Biochemist: What surface of the target does this minibinder cover?

Structural biologist: The target is an N-acetyltransferase from Bacillales. The binder lays two helices across strands rich in aromatic side chains and over nearby loops carrying several glutamates. All structures and binding changes here come from computation on predicted interfaces, not from measurement.

Biochemist: The target sequence is: MTDIVREATIQDLEQVWQLLKTRGATDSKELAEERILKVIASDDHYLLIAEYEDTIAGYAWAQNYGPHLRSGQMLFRFHDLFVYEQYRHKGIAASLLNSIIHWAKQSGASWLQWNANPTSSSFYYKLGYKSSPEEEEGFPFFELDFTADNK

The 89-residue starting binder is: GARALIDEANDMEAQLFFRLADLRFLPDPSEEQSDLLRQINRLDRMYMDIMGAYAASGGKDVAGLRKGVKDLRKDFDAFAAEHDAFMSQ

Predicted complex (target, then binder):
């Protein structure tokens, strides 16, 4: 059993760039690497990589937006999940998602929100997540409410 | 350039997220709240379509990006005015 999910470090910079490039990065390597380094250094971002048999296979990225000024609710957003095609269907995406949810809970999130598209939505439905009834067709949005009294 | 357009689109997306949170934490549902939530979801889809098409062009279709961001800005500004009026009640 060989997938490992861990935070990216500066030593992962080149391989994180390759993941982003494959996913669809739109500007120079140099600018992208500057952003990657800022995300790695930030306590408000969570950038995970997944290893499968000692090879980097995917990443996930989430962000703590901090408290809503009026309500104090701790707002978190799950931004990205990507696994190289050759490493799909091995439970890696689920491991990445579970680590994002765990991080959000441990960081005091009230709410974690994300959007899906036609390609990714079936993955979340298969895991048992339900989209919001206000969804755009084919582009469901998902949310988790961590306030214990509401669950 | 393209970077400025991307930054503008990303800023609107972040503002949508905070407005979504405003509506989700209201104590009682209402039809006006539901209509605003549906508008947010449509705007999020517009954003994803704009950014996805630009990425699919290999970062080359700046004219398409500009048109998409202009359309998104127009619809976002209309939504934001309606949302903020609703929340100020």
């Amino acid at each position: 059993m060989t997938d490992i999910v861990r935070e990216a470090t500066i030593q992962d910079l080149e391989q994180v760039w390759q993941l982003l490039k494959t996913r669809g990065a739109t500007d120079s390597k140099e600018l992208a690497e500057e952003r990657i380094l800022k995300v790695i250094a930030s306590d408000d971002h969570y950038l995970l990589i997944a290893e499968y048999e000692d090879t980097i296979a995917g990443y996930a990225w989430a962000q703590n937006y901090g408290p809503h000024l009026r309500s104090g609710q701790m707002l978190f957003r799950f931004h990205d999940l990507f696994v190289y095609e050759q490493y799909r269907h091995k439970g890696i995406a689920a491991s990445l998602l579970n680590s994002i949810i765990h991080w959000a809970k441990q960081s005091g999130a009230s709410w974690l929100q994300w959007n899906a598209n036609p390609t990714s939505s079936s993955f979340y439905y298969k895991l048992g997540y339900k989209s919001s009834p206000e969804e755009e067709e084919g582009f469901p949005f998902f949310e988790l409410d961590f306030t214990a009294d509401n669950k | 350039g393209a970077r400025a357009l991307i930054d503008e689109a990303n800023d609107m997306e972040a503002q949508l997220f905070f407005r979504l949170a405003d509506l989700r934490f209201l104590p009682d549902p209402s039809e006006e709240q539901s209509d605003l939530l549906r508008q947010i979801n449509r705007l999020d889809r517009m954003y994803m379509d704009i950014m996805g098409a630009y990425a699919a062009s290999g970062g080359k279709d700046v004219a398409g990006l500009r048109k998409g961001v202009k359309d998104l800005r127009k619809d976002f500004d209309a939504f934001a005015a309606e949302h903020d009026a609703f929340m100020s009640q």

What does the binder mutation R24->E do?

Structural biologist: R24, on helix 1, rests against target W111 and forms a salt bridge with E143. Computed binding goes down sharply, and the design has no reliable pose. Glutamate probably turns the attraction to E143 into repulsion.

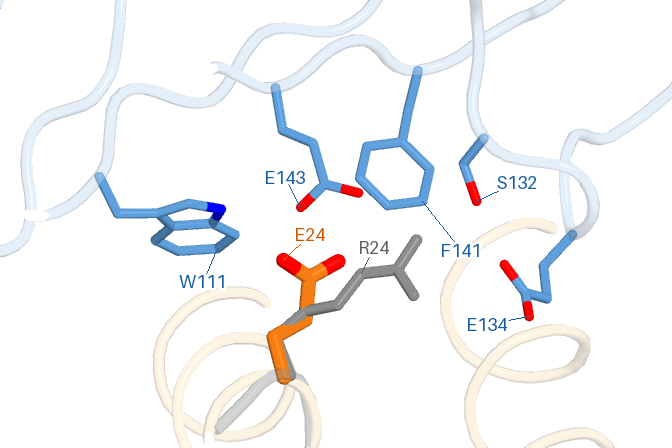
R24->E laid onto the earlier pose near target W111, E134 and E143, with the old side chain gray, the new one orange and target residues blue. Throughout, dashed lines are the polar contacts of just the one model drawn; the description keeps to bonds found in a majority of the models.

Biochemist: What about N41->D, R42->E and A55->L on helix 2?

Structural biologist: N41 lies against target E135, R42 grazes E136, and A55 grazes G24 and T26. The design is predicted to bind worse, and its placement is uncertain. Adding two acids beside a glutamate-rich loop is a plausible cause, though the leucine could contribute.

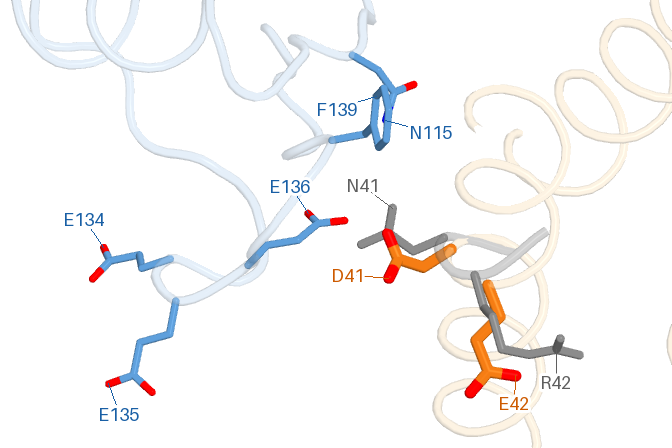
N41->D and R42->E near target E134, E135 and E136.

Biochemist: And D22->Q with D44->Y?

Structural biologist: D22, on helix 1, hydrogen-bonds to target H68 and pairs with R70, while D44, on helix 2, brushes R77 and N115. The combination is predicted to be neutral. Q22 leans on H68 without the salt bridge, while Y44 contacts N115 and hydrogen-bonds to R77. A loss and a gain may cancel.

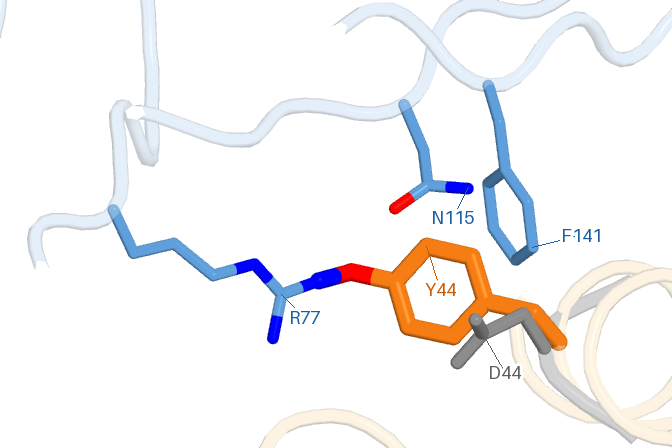
D44->Y with target R77, N115 and F141.

Biochemist: How do R3->M, F17->E and L37->Y fare?

Structural biologist: On helix 1, R3 just reaches target L31, and F17 nestles among Y65, L75, R77 and W111. L37, on helix 2, meets target E134. Predicted binding is greatly reduced, with no dependable pose. I suspect the charge placed in F17's largely hydrophobic site, but the three mutations aren't separated.

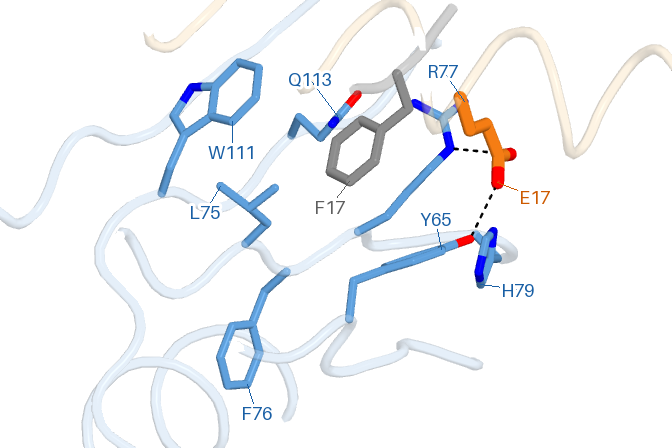
F17->E among target Y65, L75, R77 and W111.

Biochemist: What happens with L37->I and M48->F?

Structural biologist: Both are on helix 2, with L37 against target E134 and M48 against N115. This design is predicted to bind much better and replaces the start as the current lead. Both contacts persist, I37 adds target F141, and F48 adds F139, although binder L20 loses F141. More hydrophobic contact with those rings may explain it, but neither mutation can take the credit alone.

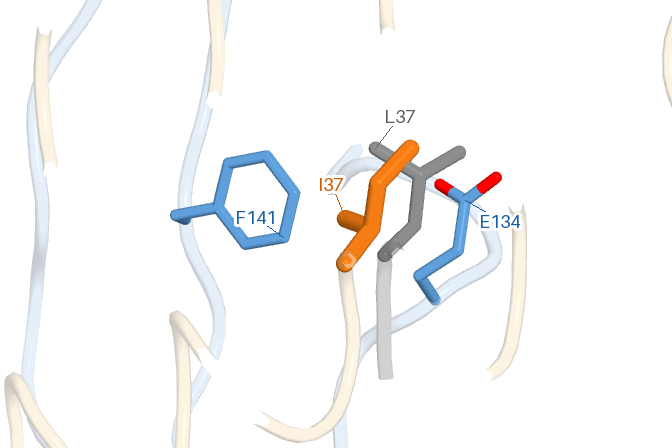
L37->I beside target E134 and F141.

Biochemist: What does N41->A do on that background?

Structural biologist: In the current lead, N41 hydrogen-bonds to the backbone of target F139 and touches F141. Computed binding goes up, so the mutation is kept. A41 fits against E135 and F141, and binder L20 regains F141, while binder A55 loses target G24. A small nonpolar side chain may seat the helix well enough to outweigh the lost hydrogen bond.

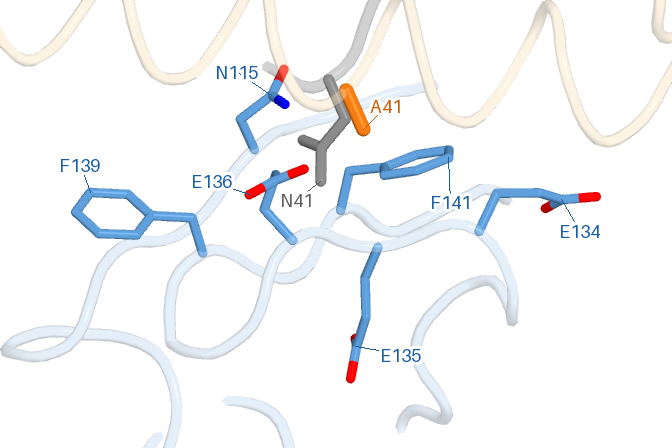
N41->A with target E135, F139 and F141.

Biochemist: How about D44->N, R45->K and F48->M together?

Structural biologist: Along helix 2, D44 skims target R77 and N115, R45 lies on E136 and F139, and F48 now rests only on N115. Predicted binding is improved, and this becomes the current lead. N44 skims N115, K45 keeps the arginine's partners, and M48 touches N115 and F139. Such similar contacts don't single out a cause, but the return to methionine suggests that position 48 needs no aromatic ring.

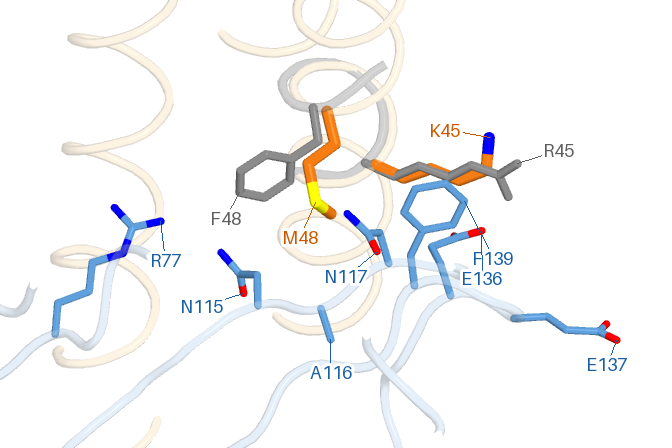
R45->K and F48->M near target N115, E136 and F139.

Biochemist: And if position 41 goes back, with A41->N?

Structural biologist: A41 sits against target E135 and F141. The mutation is predicted to be strongly deleterious. N41 retains only F141, although binder R24 gains contact with target W111 and binder S34 hydrogen-bonds to E134. Alanine now comes out ahead in both directions, probably because a larger, polar amide fits this spot poorly.

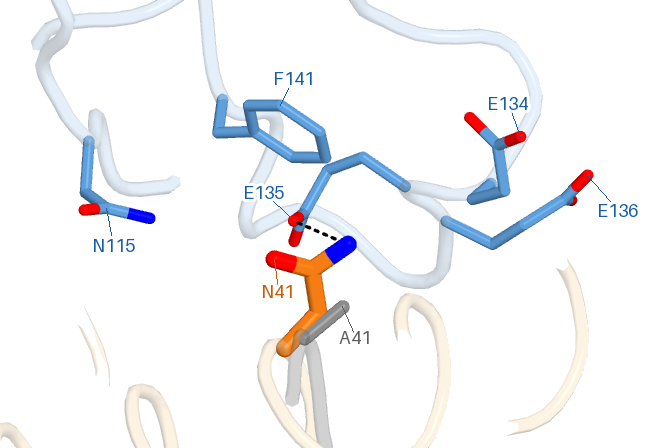
A41->N with target E134, E135 and F141.

Biochemist: What comes of A21->G with S34->R?

Structural biologist: A21, on helix 1, tucks against target L75 and W111, and S34, on helix 2, hardly reaches E134. Computed binding goes down. G21 has only faint contact with L75 and W111, and R34 stays marginal at E134. Glycine removes a packing methyl group and tends to loosen helices, so it is the likelier cause.

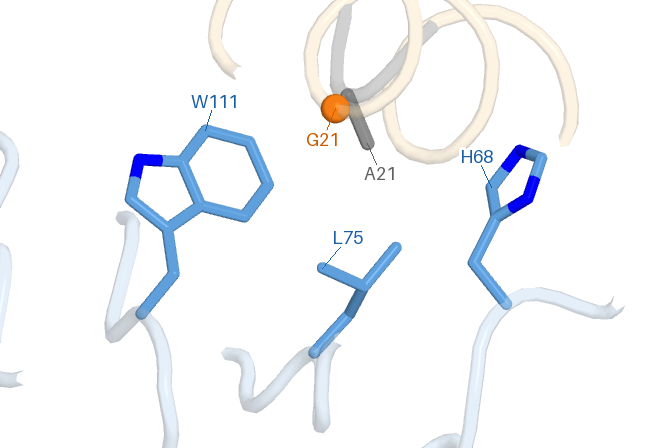
A21->G near target H68, L75 and W111.

Biochemist: What about D22->E and A63->E?

Structural biologist: D22 has its hydrogen bond to target H68 and salt bridge to R70, while A63, on helix 3, has no lasting target contact. Predicted binding is essentially unchanged, and the current lead stays. E22 only brushes H68, and E63 finds no partner. As with glutamine at 22, the salt bridge seems dispensable, perhaps because water competes for those charges.

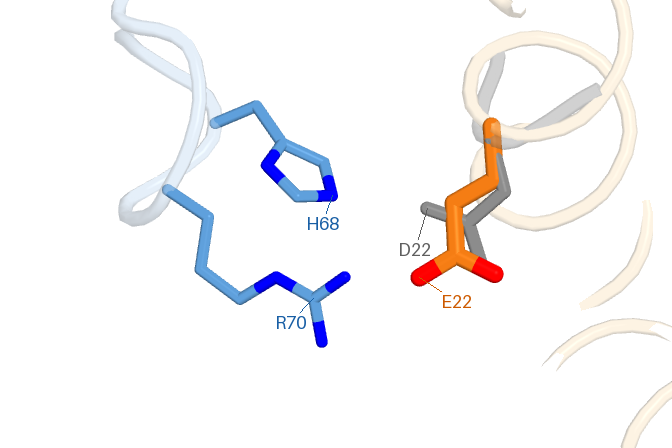
D22->E beside target H68 and R70.

Biochemist: How does F17->I with R24->G compare?

Structural biologist: F17 is now surrounded by target Y65, L75, F76, R77, W111 and Q113, and R24 forms salt bridges with E134 and E143. The design is predicted to bind far worse and cannot be placed with confidence. Isoleucine probably can't cover the ring's footprint, and glycine can't form the salt bridges. Either loss could dominate.

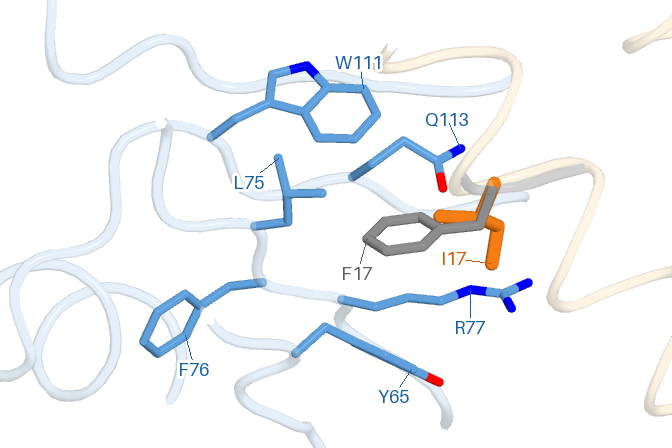
F17->I laid onto the earlier pose among target Y65, L75, R77 and W111.

Biochemist: And I50->T alone?

Structural biologist: I50 is on helix 2 but makes no consistent contact with the target. The mutation is predicted to be neutral and isn't carried forward. Threonine makes none either, as expected for a position outside the interface.

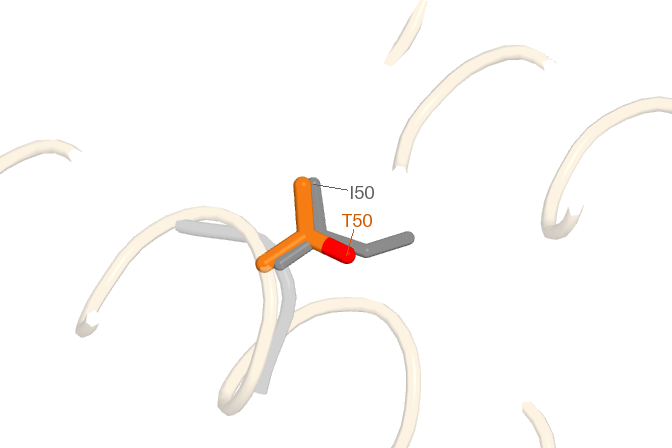
I50->T, with no target residue close enough to draw.

Biochemist: What do E13->S, F17->S and D49->I do?

Structural biologist: On helix 1, E13 forms a salt bridge with target R77, and F17 fills its site by L75 and W111. D49, on helix 2, grazes target F139. Predicted binding is reduced. S13 scarcely reaches R77, and S17 keeps only Y65 and a hydrogen bond to R77. Binder I49, N44 and M48 gain contact with target F139, N115 and N117, respectively, apparently too little to replace the ring and the salt bridge.

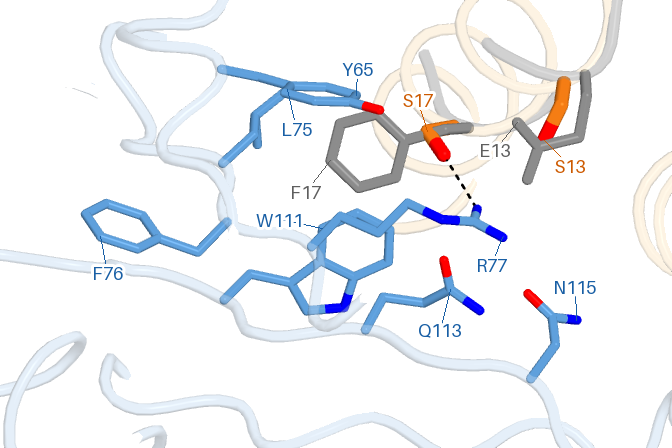
F17->S and E13->S near target Y65, L75, R77 and W111.

Biochemist: What about the neighboring ring, F18->Y?

Structural biologist: F18 lies on target Y65 and L75. Computed binding holds about level, so the current lead stands. Y18 keeps both contacts, suggesting that the ring does the packing and the hydroxyl is simply tolerated.

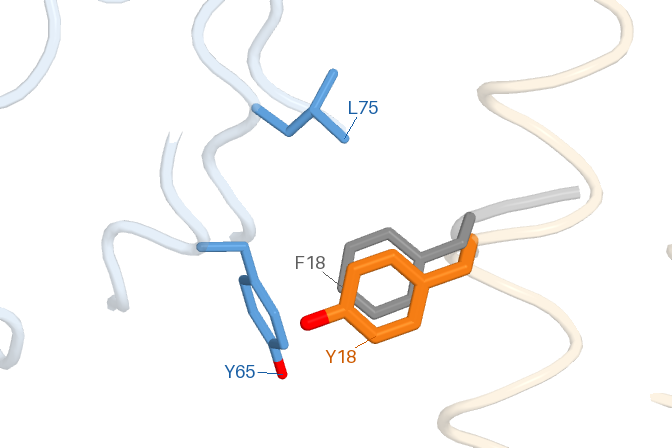
F18->Y with target Y65 and L75.

Biochemist: How does I6->V fare?

Structural biologist: I6, early in helix 1, makes glancing contact with target T26. Predicted binding is about the same, and isoleucine stays. The shorter valine no longer reliably reaches the target, so that contact probably contributes little.

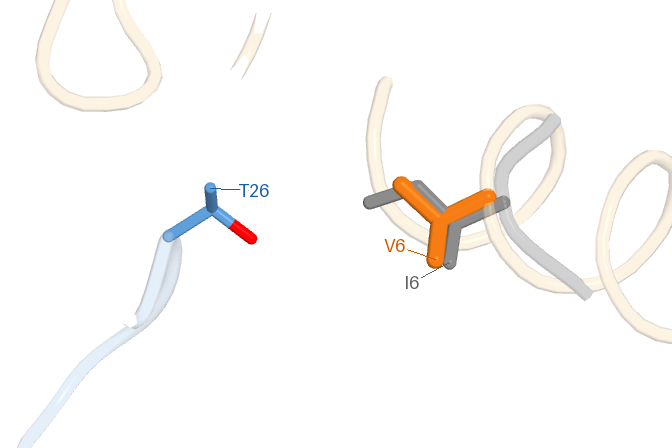
I6->V near target T26.

Biochemist: And M87->Q?

Structural biologist: M87, on helix 3, only skims target R70. The mutation is predicted to be neutral and isn't kept. Glutamine skims R70 too, and so light a contact is probably indifferent to polarity.

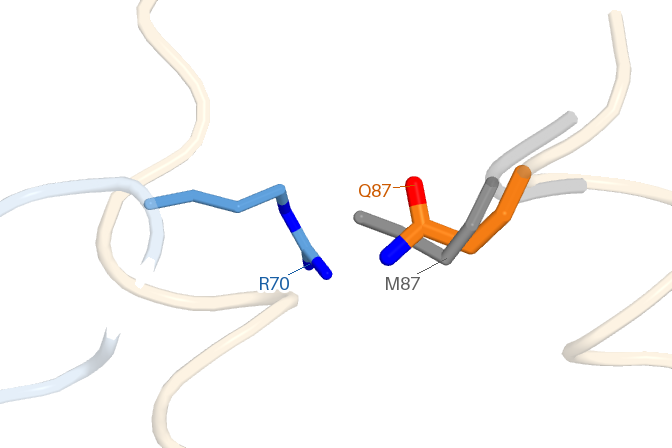
M87->Q near target R70.

Biochemist: What does I6->Q do?

Structural biologist: Again, I6 just grazes target T26. The design is predicted to bind about as well as the current lead, which stays. Q6 forms a hydrogen bond to T26, but at the rim this may merely replace bonds to water.

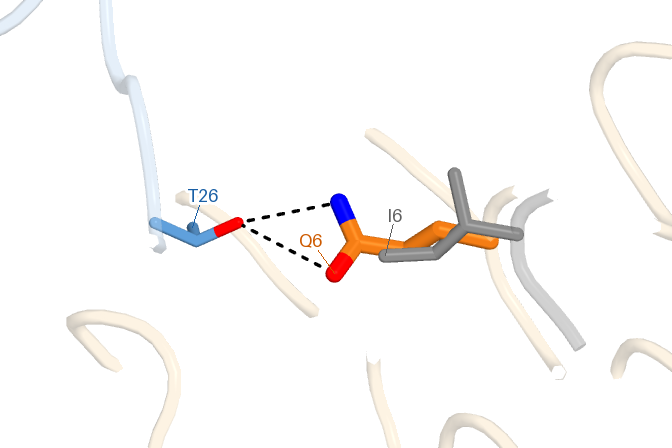
I6->Q beside target T26.

Biochemist: Which design is best overall?

Structural biologist: The one carrying L37->I, N41->A, D44->N and R45->K, with methionine restored at 48. It is predicted to bind far better than the start, and its interface is modelled with confidence.

Its sequence is: GARALIDEANDMEAQLFFRLADLRFLPDPSEEQSDLIRQIARLNKMYMDIMGAYAASGGKDVAGLRKGVKDLRKDFDAFAAEHDAFMSQ

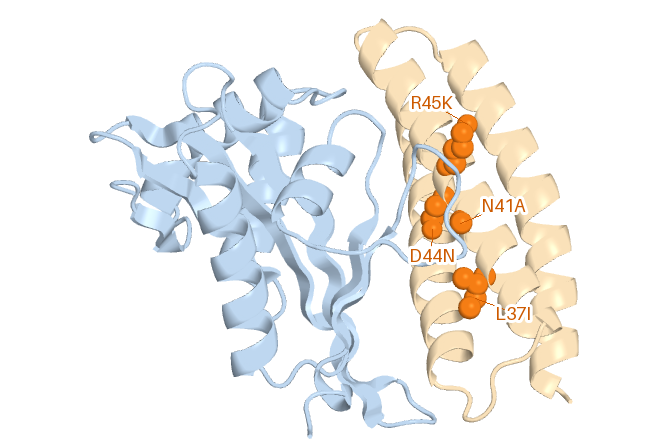
The final complex, with the target pale blue, the binder pale orange and side chains that differ from the start as orange spheres.

Biochemist: So what does this target want from a binder?

Structural biologist: On helix 1, the predictions favor a hydrophobic face of F17, F18, L20, A21 and F25 over the target patch around Y65, L75 and W111. Phenylalanine at 17 and alanine at 21 look worth keeping, though each changes only alongside other mutations, and 18 also accepts tyrosine. Beside that face, they favor arginine at 24 facing target E134 and E143. Binder E13 pairs with target R77, but its own contribution isn't isolated.

On helix 2, the clearest preference is for alanine over asparagine at 41, against target E135 and F141. The best design also has I37 against target E134, K45 against E136 and F139, and M48 against N115 and F139, each supported only in combination.

The predictions argue against acids facing the target's glutamates, charged or smaller side chains at 17, and glycine on the contact face. Binder positions 6, 22, 50, 63 and 87 tolerate the substitutions tried, and an extra hydrogen bond at the rim brings no computed gain.